The target is a plasmid stabilization protein from Planctomycetota, possibly a single domain of it. The site is a largely helical surface where hydrophobic side chains lie among acidic ones, and the binder is a 124-residue nanobody.

Target sequence: MATVNRSARAQQDLEAILDYLDAQNPETVDRFALKFDQMCNLYAAHPHIGASAEAYATNLRHFTVWNYAIFYRPIPEGIEIIRIIHGARDLPNLFE

Starting nanobody: QVQLVESGGGLVQAGGSLTLSCVASGRTFSTKAMGWFRQAPGKEREFVAAIYLSVGWTNYADSVKGRFTISRDDAKNTVYLQMNSLKPEETAVYYCAASRRFTSMRDLERVDYWGQGTQVTVSS

This is the structural model for those sequences.
């Protein structure tokens, strides 16, 4: 089975997001957690399908869950999540 | 309401291993996370490990990472803490904890339900 690892900083990013969403609406957290988990597992199974983010760092790739960009690197057994950043940097003409 | 019952505590030599269990009962369907805290004499209760029940994500205190493993058995509403390579400073009462919120359990204020605690004593 493909592995999803998270760096120490990505773990902190995730915890802050969970706390933020819980403060808004606890049911929103549940939906985010399930979608985030589903997408991380998809990219762990296919580590090279994420968009290149090598402008920022070697071998860095990313995908999006809601308004969060998830930056990761392929590893032999799956992926390692490096950062999870809230942002509007993804232009509509690049993703549908 | 949720009730939590810990078991598995006891005396172990430094370097030894011990497994704690926590059985949850009552309205367990509303519980989003379970975990373990510990409190040594004269110290504040501190986070040890947590597991988010719907997705299986796990978190560990830095001091125990690599030595402790949290796991669950959903059929038994039970969470386990496998403790390996125990150190004397890990002597404490270990408390099972549960939260109705899908949030970080690192903060005591996020815990909705506590067990009564089980003593773990690690002899030098």
């Amino acid at each position: 089975m493909a592995t999803v690892n998270r760096s120490a900083r990505a773990q902190q990013d995730l915890e802050a997001i969970l706390d933020y969403l819980d403060a808004q609406n606890p049911e929103t957290v549940d939906r985010f957690a399930l979608k985030f988990d589903q997408m991380c597992n998809l990219y762990a199974a296919h580590p090279h399908i994420g968009a290149s983010a090598e402008a920022y760092a070697t071998n860095l790739r990313h995908f999006t869950v809601w308004n969060y960009a998830i930056f990761y690197r392929p590893i032999p057994e799956g992926i390692e999540i490096i950062r999870i950043i809230h942002g509007a940097r993804d232009l509509p003409n690049l993703f549908e | 309401q949720v009730q939590l019952v810990e078991s598995g505590g006891g005396l172990v030599q430094a370097g030894g291993s011990l497994t704690l269990s926590c059985v949850a009962s009552g309205r367990t369907f509303s519980t989003k996370a379970m975990g373990w805290f510990r409190q040594a004499p004269g110290k504040e209760r501190e986070f040890v490990a947590a597991i988010y029940l719907s997705v299986g994500w796990t978190n560990y205190a830095d001091s125990v990472k690599g030595r402790f493993t949290i796991s669950r058995d959903d059929a038994k509403n039970t969470v386990y803490l496998q403790m390996n390579s125990l150190k004397p400073e890990e002597t404490a009462v270990y408390y099972c904890a549960a939260s109705r919120r899908f949030t970080s359990m690192r903060d005591l204020e996020r815990v909705d339900y506590w067990g009564q605690g089980t003593q773990v004593t690690v002899s030098s």

Numbering runs sequentially along each chain rather than following an antibody scheme. Nothing here is measured: the structures are modelled, and every effect on binding is a computed judgment of the predicted interface.

In the starting model, binder W57 in CDR2 lies against target L14, L18, A33 and F36 and hydrogen-bonds to D37, while binder F102 in CDR3 meets target L18, V29 and A33. Binder K32, R101, R106 and R110 form salt bridges with target D30, D22, E15 and D19, respectively. Each design is made from, and compared with, the baseline, meaning the best design so far.

W57→A + S104→Y is predicted to impair binding severely. No reliable pose emerges. Alanine gives up the indole that covered the target's hydrophobic patch and bonded to D37, a likely cause, though a bulky tyrosine in place of the CDR3 serine beside target E15 and D19 may contribute.

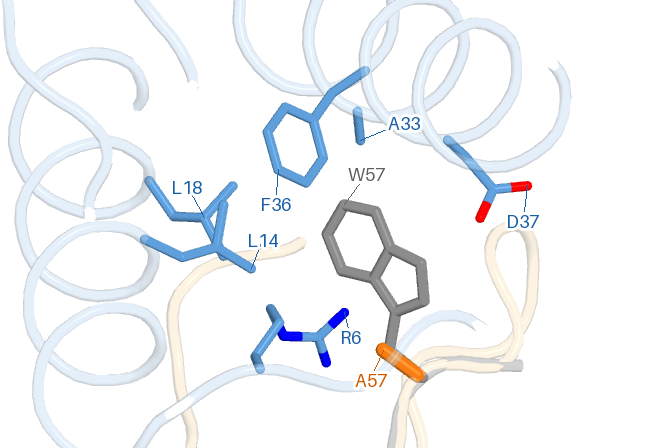
W57→A laid onto the earlier pose near target L14, L18, F36 and D37, with the old side chain gray, the new one orange and target residues blue. These views use one predicted model apiece and draw its polar contacts as dashes; the discussion ignores those that don't recur across predictions.

Y52→R + M105→Y leaves predicted binding about the same. In CDR2, R52 gains a salt bridge to target E15 where the tyrosine had no steady partner, and position 105 stays out of contact. Binder R106 and R110 lose their salt bridges, so gains and losses may cancel. The baseline stays.

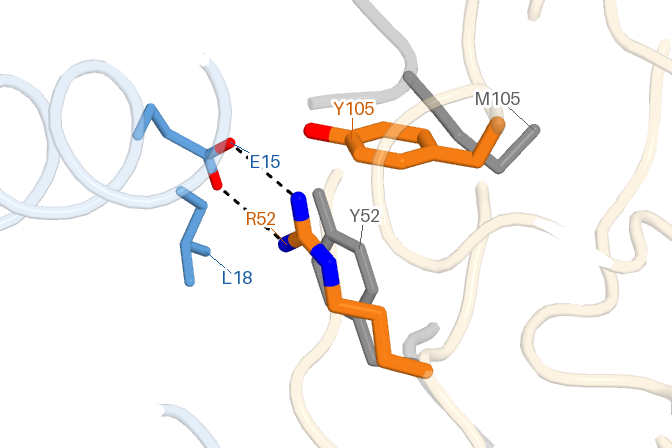
Y52→R + M105→Y with target E15 and L18.

With F102→W + S104→T, no appreciable change in binding is predicted. The tryptophan keeps the phenylalanine's contacts and adds a hydrogen bond to target D30. The threonine still touches target E15 but lacks the serine's backbone bond to D19, perhaps offsetting that gain. Neither change is kept.

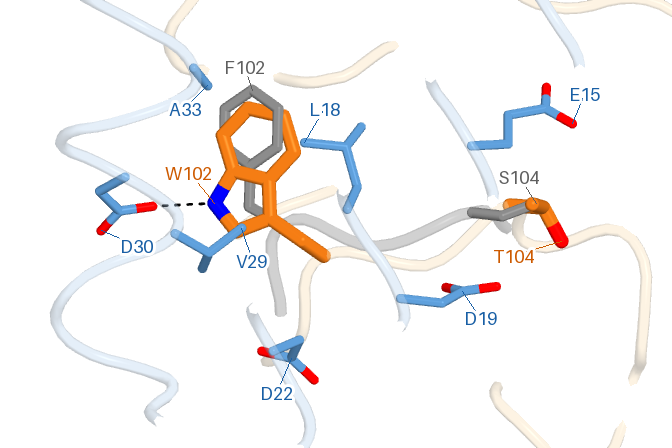
F102→W + S104→T with target E15, L18, D19, V29, D30 and A33.

V55→M + W57→S + R101→D is predicted to impair binding sharply. The model cannot place the binder with confidence. The large aromatic at 57 is gone again, and an aspartate replaces the arginine that paired with target D22, inviting repulsion. Their effects cannot be separated from that of lengthening V55, which rested on target D37.

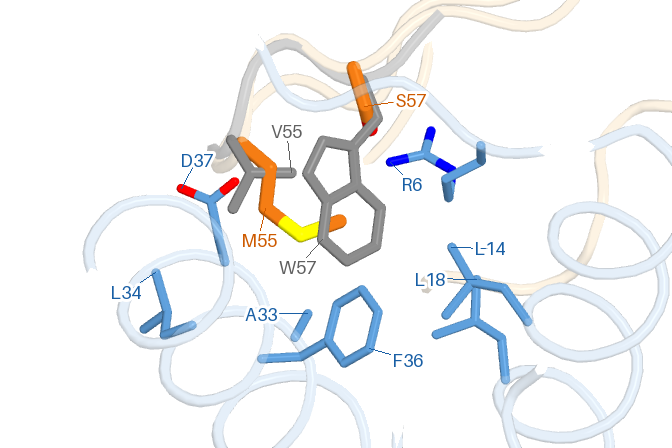
W57→S + V55→M laid onto the earlier pose near target L14, L18, A33, F36 and D37.

S54→R + T103→S + R106→I is predicted to improve binding. Where the CDR2 serine had no steady contact, R54 reaches along target P26 and V29, bonds to the P26 backbone and forms a salt bridge with D30. S103 hydrogen-bonds to target D19, whereas the threonine rested on D22. I106 gives up the arginine's salt bridge and only grazes target Q11 and E15. The pose shifts, with binder K32 switching from target D30 to D22 and binder Y52 bonding to target E15. The gain may reflect a better match of partners to the acidic residues, and all three changes enter the baseline.

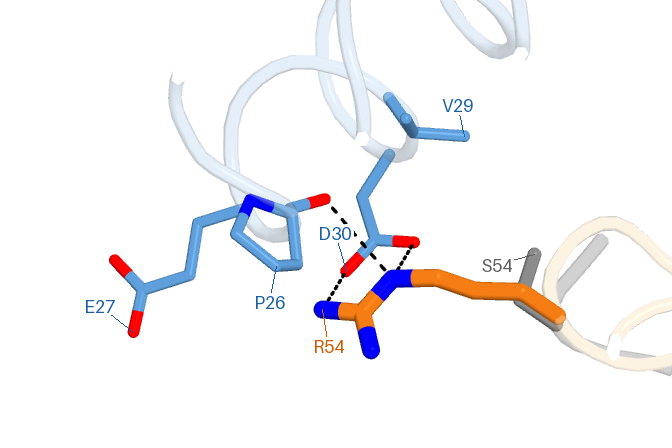
S54→R with target P26, V29 and D30, the old binder laid onto the new pose.

For F102→W + S104→L, the prediction is improved binding. In the shifted pose, binder F102 lies against target L18, D19 and D22, with a backbone bond to D19. The larger indole keeps all of this and extends to V29, while L104 brushes target E15. Wider hydrophobic coverage is a plausible reason, but W102 brought no net gain earlier, so the pose or the accompanying leucine may matter. This becomes the baseline.

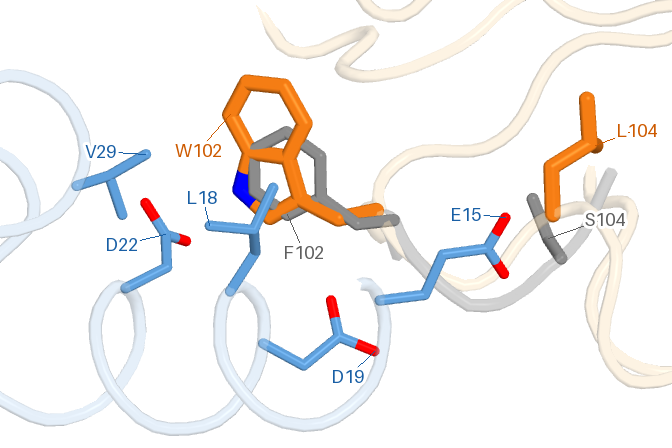
F102→W + S104→L with target E15, L18, D19, D22 and V29.

R54→T + R101→H + W102→F is predicted to impair binding. T54 touches target L34 instead of pairing with D30, and F102 returns to target L18, V29 and A33 without the backbone bond to D19. H101 gains a hydrogen bond to target D22, apparently too little compensation. The pose shifts, taking binder K32 back to target D30.

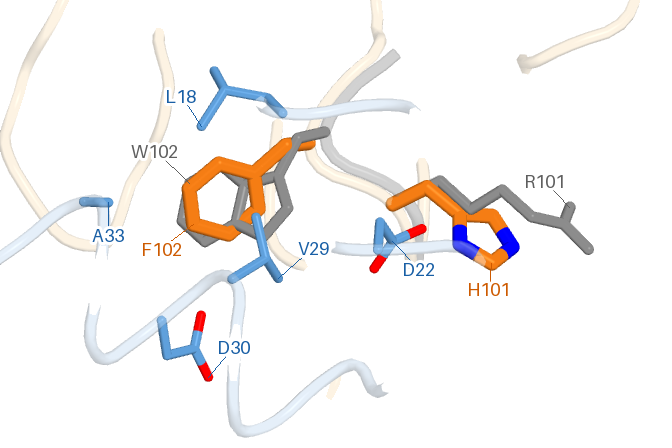
W102→F + R101→H with target L18, D22, V29 and A33, the old binder laid onto the new pose.

A large loss of binding is predicted for R54→S + N59→T. Serine lacks the reach and charge to pair with target D30 and merely skims L34, while T59 in CDR2 loses the asparagine's contact with target Q11. Binder K32 again moves to target D30, which suggests that R54 helps hold the baseline's pose.

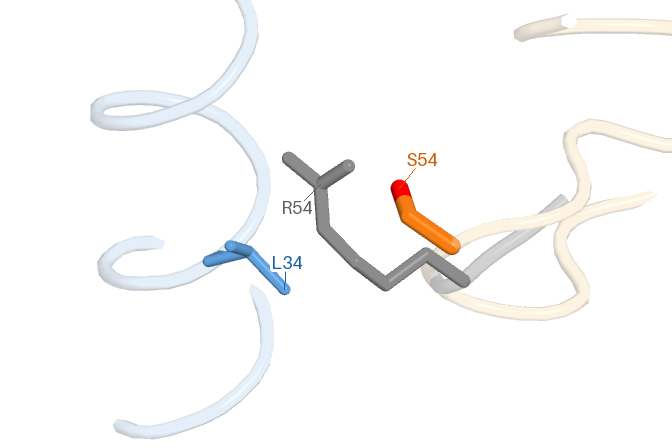
R54→S with target L34, the old binder laid onto the new pose.

R54→Y + R101→L + I106→S is predicted to impair binding strongly. Y54 still rests on target D30 but cannot form a salt bridge. L101 settles against target D19, which the arginine hardly touched, and S106 adds hydrogen bonds to target E15. Removing two positive charges opposite an acidic surface may outweigh these new contacts.

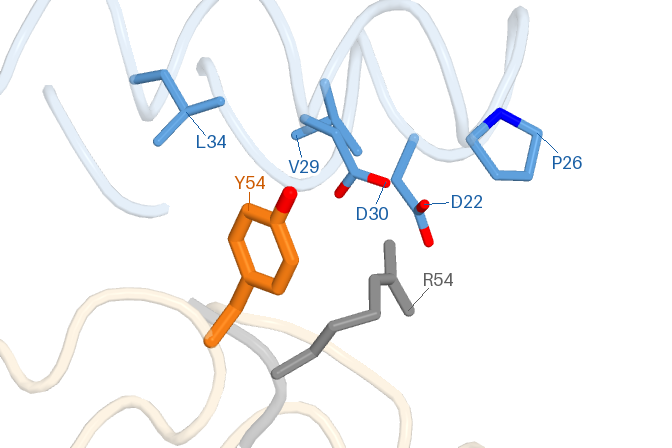
R54→Y with target D22, P26, V29, D30 and L34.

N59→T + M105→Y is predicted to make little difference. T59 holds the contact with target Q11 this time. Y105 keeps the methionine's Q11 contact and backbone bond to target E15, and spreads onto A8 and Q12 without evident benefit. The tolerance of T59 here points toward the loss of R54 as the trouble in R54→S + N59→T. The baseline is unchanged.

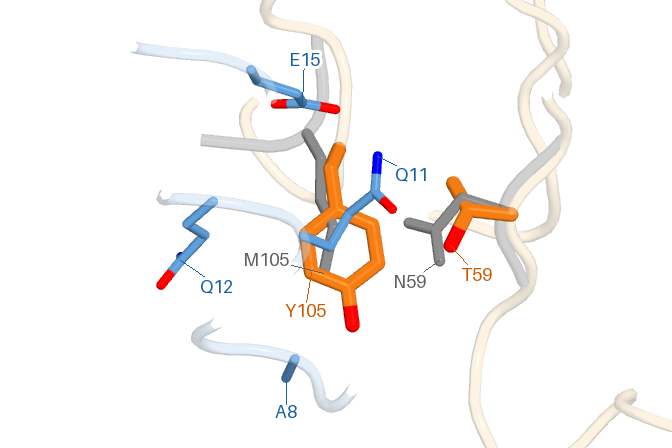
M105→Y + N59→T with target A8, Q11, Q12 and E15.

Y52→R + W57→M is predicted to impair binding badly. No dependable pose is found. The baseline's Y52 hydrogen-bonds to target Q11 and E15, so replacing it now has more to disturb than at the start. Methionine at 57 is hydrophobic, but offers neither a broad flat ring nor a donor for target D37.

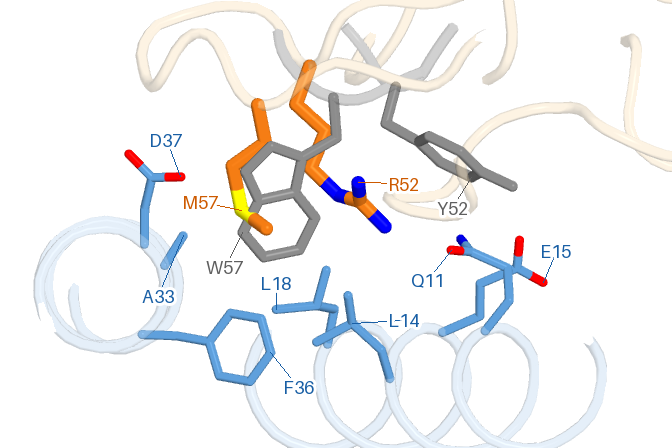
W57→M + Y52→R with target Q11, L14, E15, L18, F36 and D37.

Predicted binding falls steeply with V55→D + S103→T. The complex has no trustworthy pose. V55 in CDR2 sat on target A33, so aspartate would bring a negative charge to a nonpolar spot between D30 and D37. Threonine's extra methyl might also disturb the serine's hydrogen bond to target D19.

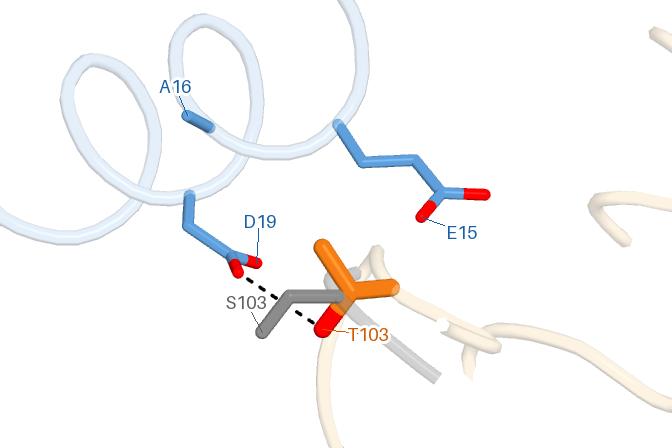
S103→T with target E15, A16 and D19.

K32→A + N59→D + S103→T is predicted to impair binding heavily. Alanine removes the CDR1 salt bridge to target D22, D59 places a like charge near target E15, and T103 only grazes target D19. As the pose shifts, binder R101 takes over D22, but Y52 loses its hydrogen bonds. Each of the three changes could contribute.

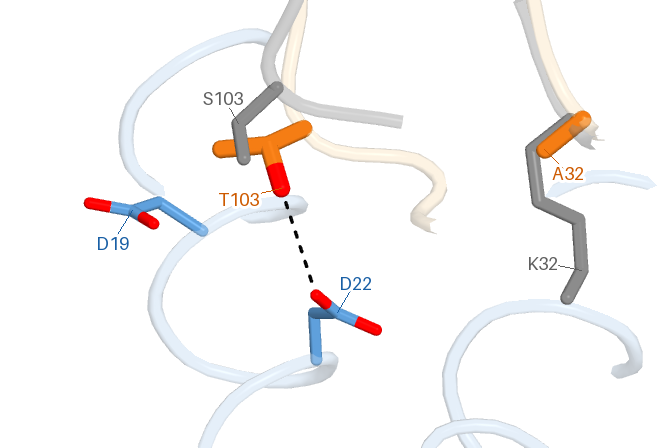
S103→T + K32→A with target D19 and D22, the old binder laid onto the new pose.

R54→K + S103→K holds predicted binding roughly level. K54 lies against target D30 and L34 without the arginine's salt bridge, while K103 turns the hydrogen bond to target D19 into a salt bridge. In a shifted pose, binder K32 and Y52 both engage target D30. The added positive charge may offset the lost contacts, but the design does not displace the baseline.

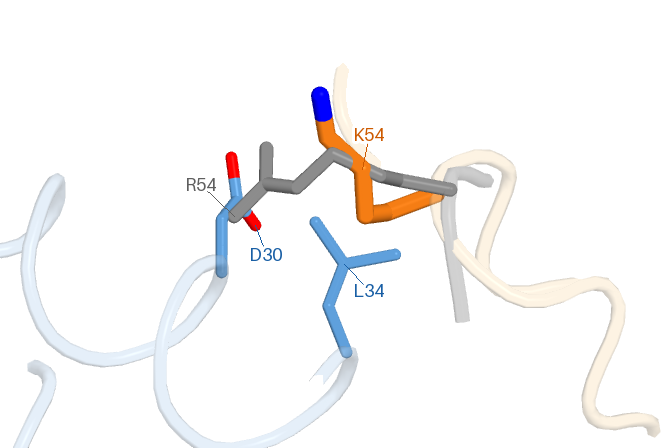
R54→K with target D30 and L34, the old binder laid onto the new pose.

Y52→R + W57→F + S103→K is predicted to impair binding greatly. The binder finds no convincing placement. K103 was tolerated in the previous design, which directs suspicion to CDR2. Phenylalanine is aromatic but smaller than tryptophan and cannot bond to target D37, and the tyrosine that bonded to target Q11 and E15 is removed at the same time.

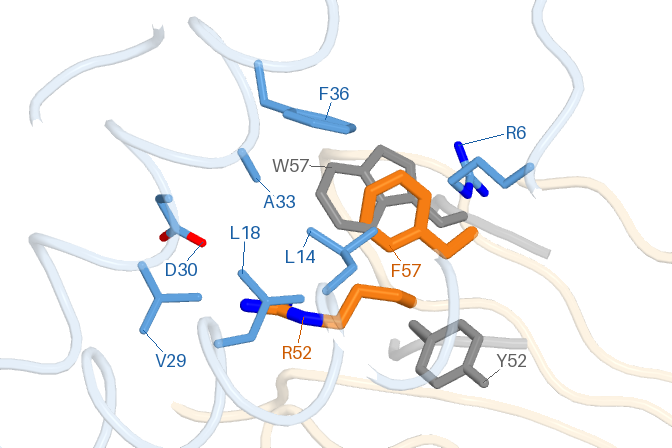
W57→F + Y52→R with target L14, L18, A33 and F36.

With N59→D + I106→L, binding is predicted to be far weaker. D59 keeps only a faint touch on target Q11, and L106 loses the isoleucine's marginal contact with target E15. These are small losses for so large an effect. Repulsion between D59 and the acidic surface is possible, as in the earlier design carrying it.

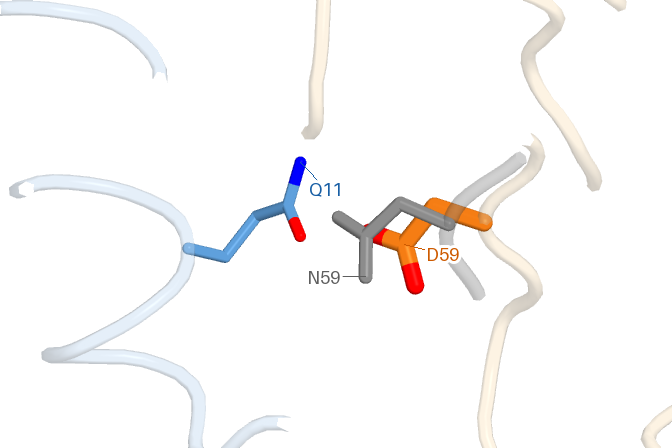
N59→D with target Q11.

M105→L + I106→V is predicted to impair binding substantially. L105 touches target Q11 and E15 but lacks the methionine's backbone bond to E15, and the shorter V106 makes no steady contact. Y105 kept that bond and was tolerated, so the position of the CDR3 backbone may matter, though the contacts explain the drop only partly.

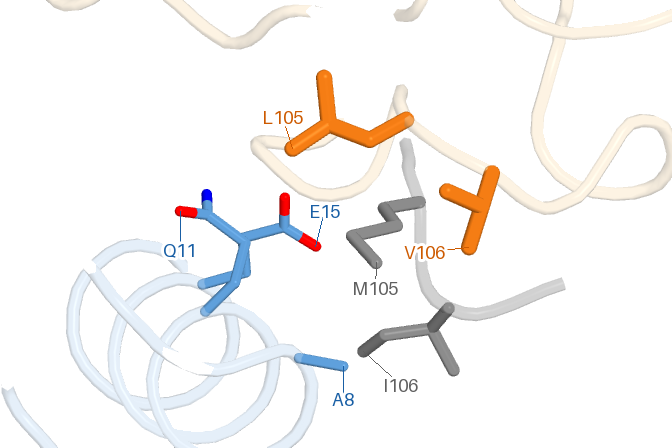
M105→L + I106→V with target A8, Q11 and E15.

The prediction for Y52→E + S103→E is severely impaired binding. No pose is modelled with confidence. Y52 and S103 hydrogen-bonded to target E15 and D19, respectively, and glutamates would set carboxylate against carboxylate at both places. Charge repulsion is the likely explanation.

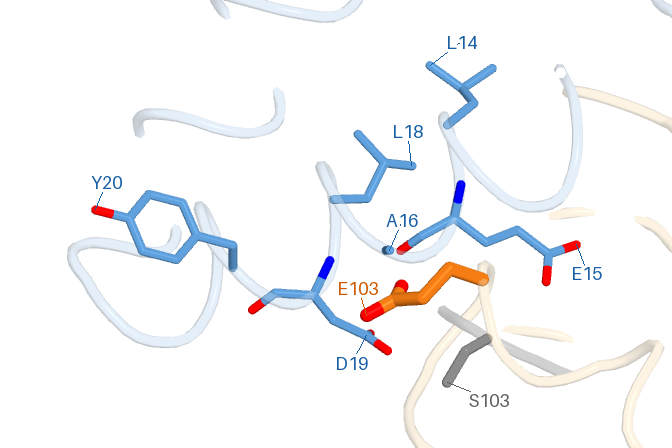
S103→E laid onto the earlier pose near target E15, L18 and D19.

N59→Y + S103→H is predicted to improve binding. The asparagine touched only target Q11, whereas the tyrosine also lies against R6 and A8 and hydrogen-bonds to their backbones. H103 preserves the hydrogen bond to target D19 and adds packing against E15 and D19. Framework K65 of the binder now bonds to target N5, and binder I106 meets target Q12. The interface seems to benefit from spreading toward the target's N-terminal strand, and both changes are carried forward.

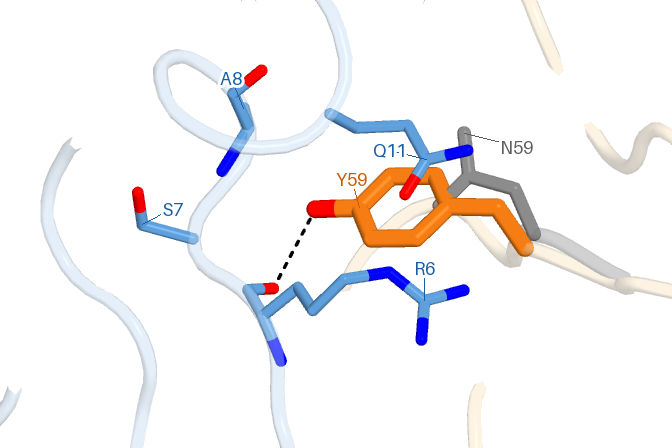
N59→Y with target R6, S7, A8 and Q11.

This design is the best overall, with a confidently modelled interface and predicted binding far better than at the start. It carries S54→R + N59→Y + F102→W + T103→H + S104→L + R106→I.

Final nanobody: QVQLVESGGGLVQAGGSLTLSCVASGRTFSTKAMGWFRQAPGKEREFVAAIYLRVGWTYYADSVKGRFTISRDDAKNTVYLQMNSLKPEETAVYYCAASRRWHLMIDLERVDYWGQGTQVTVSS

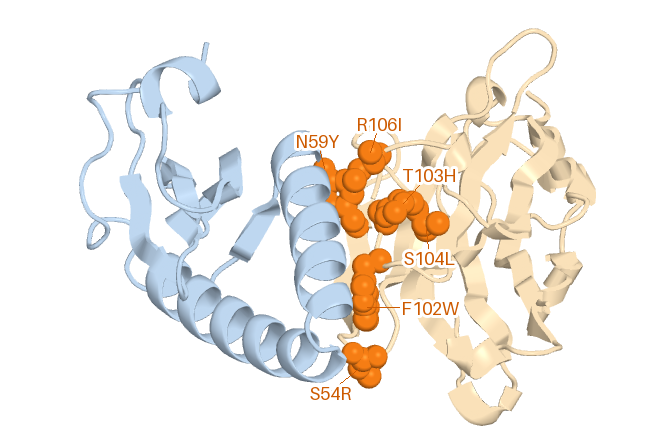
The whole final complex, with the target pale blue, the binder pale orange and side chains that differ from the start as orange spheres.

For this target, the predictions favor aromatic coverage of the hydrophobic patch, surrounded by positive charges and hydrogen-bond donors facing the acidic residues. Because changes always came in groups, the preferences at single positions are inferences. Binder W57 appears central, covering target L14, L18, A33 and F36 while bonding to D37, and every design that replaces it loses a reliable pose. Binder W102 extends the coverage over target L18 and V29, and the small nonpolar V55 suits target A33.

Around this core, the models favor binder R54 for target D30, K32 for D22, Y52 for Q11 and E15, and a donor such as histidine at 103 for D19. Tyrosine at binder position 59 reaches target R6 and A8, while the backbone at 104 and 105 holds target E15, with I106 alongside on Q12. The predictions argue against shrinking W57, putting an uncharged residue at 54 and disturbing the backbone contact at 105. They also argue against adding acidic side chains, since every design with one at binder position 52, 55, 59, 101 or 103 is predicted to bind far worse.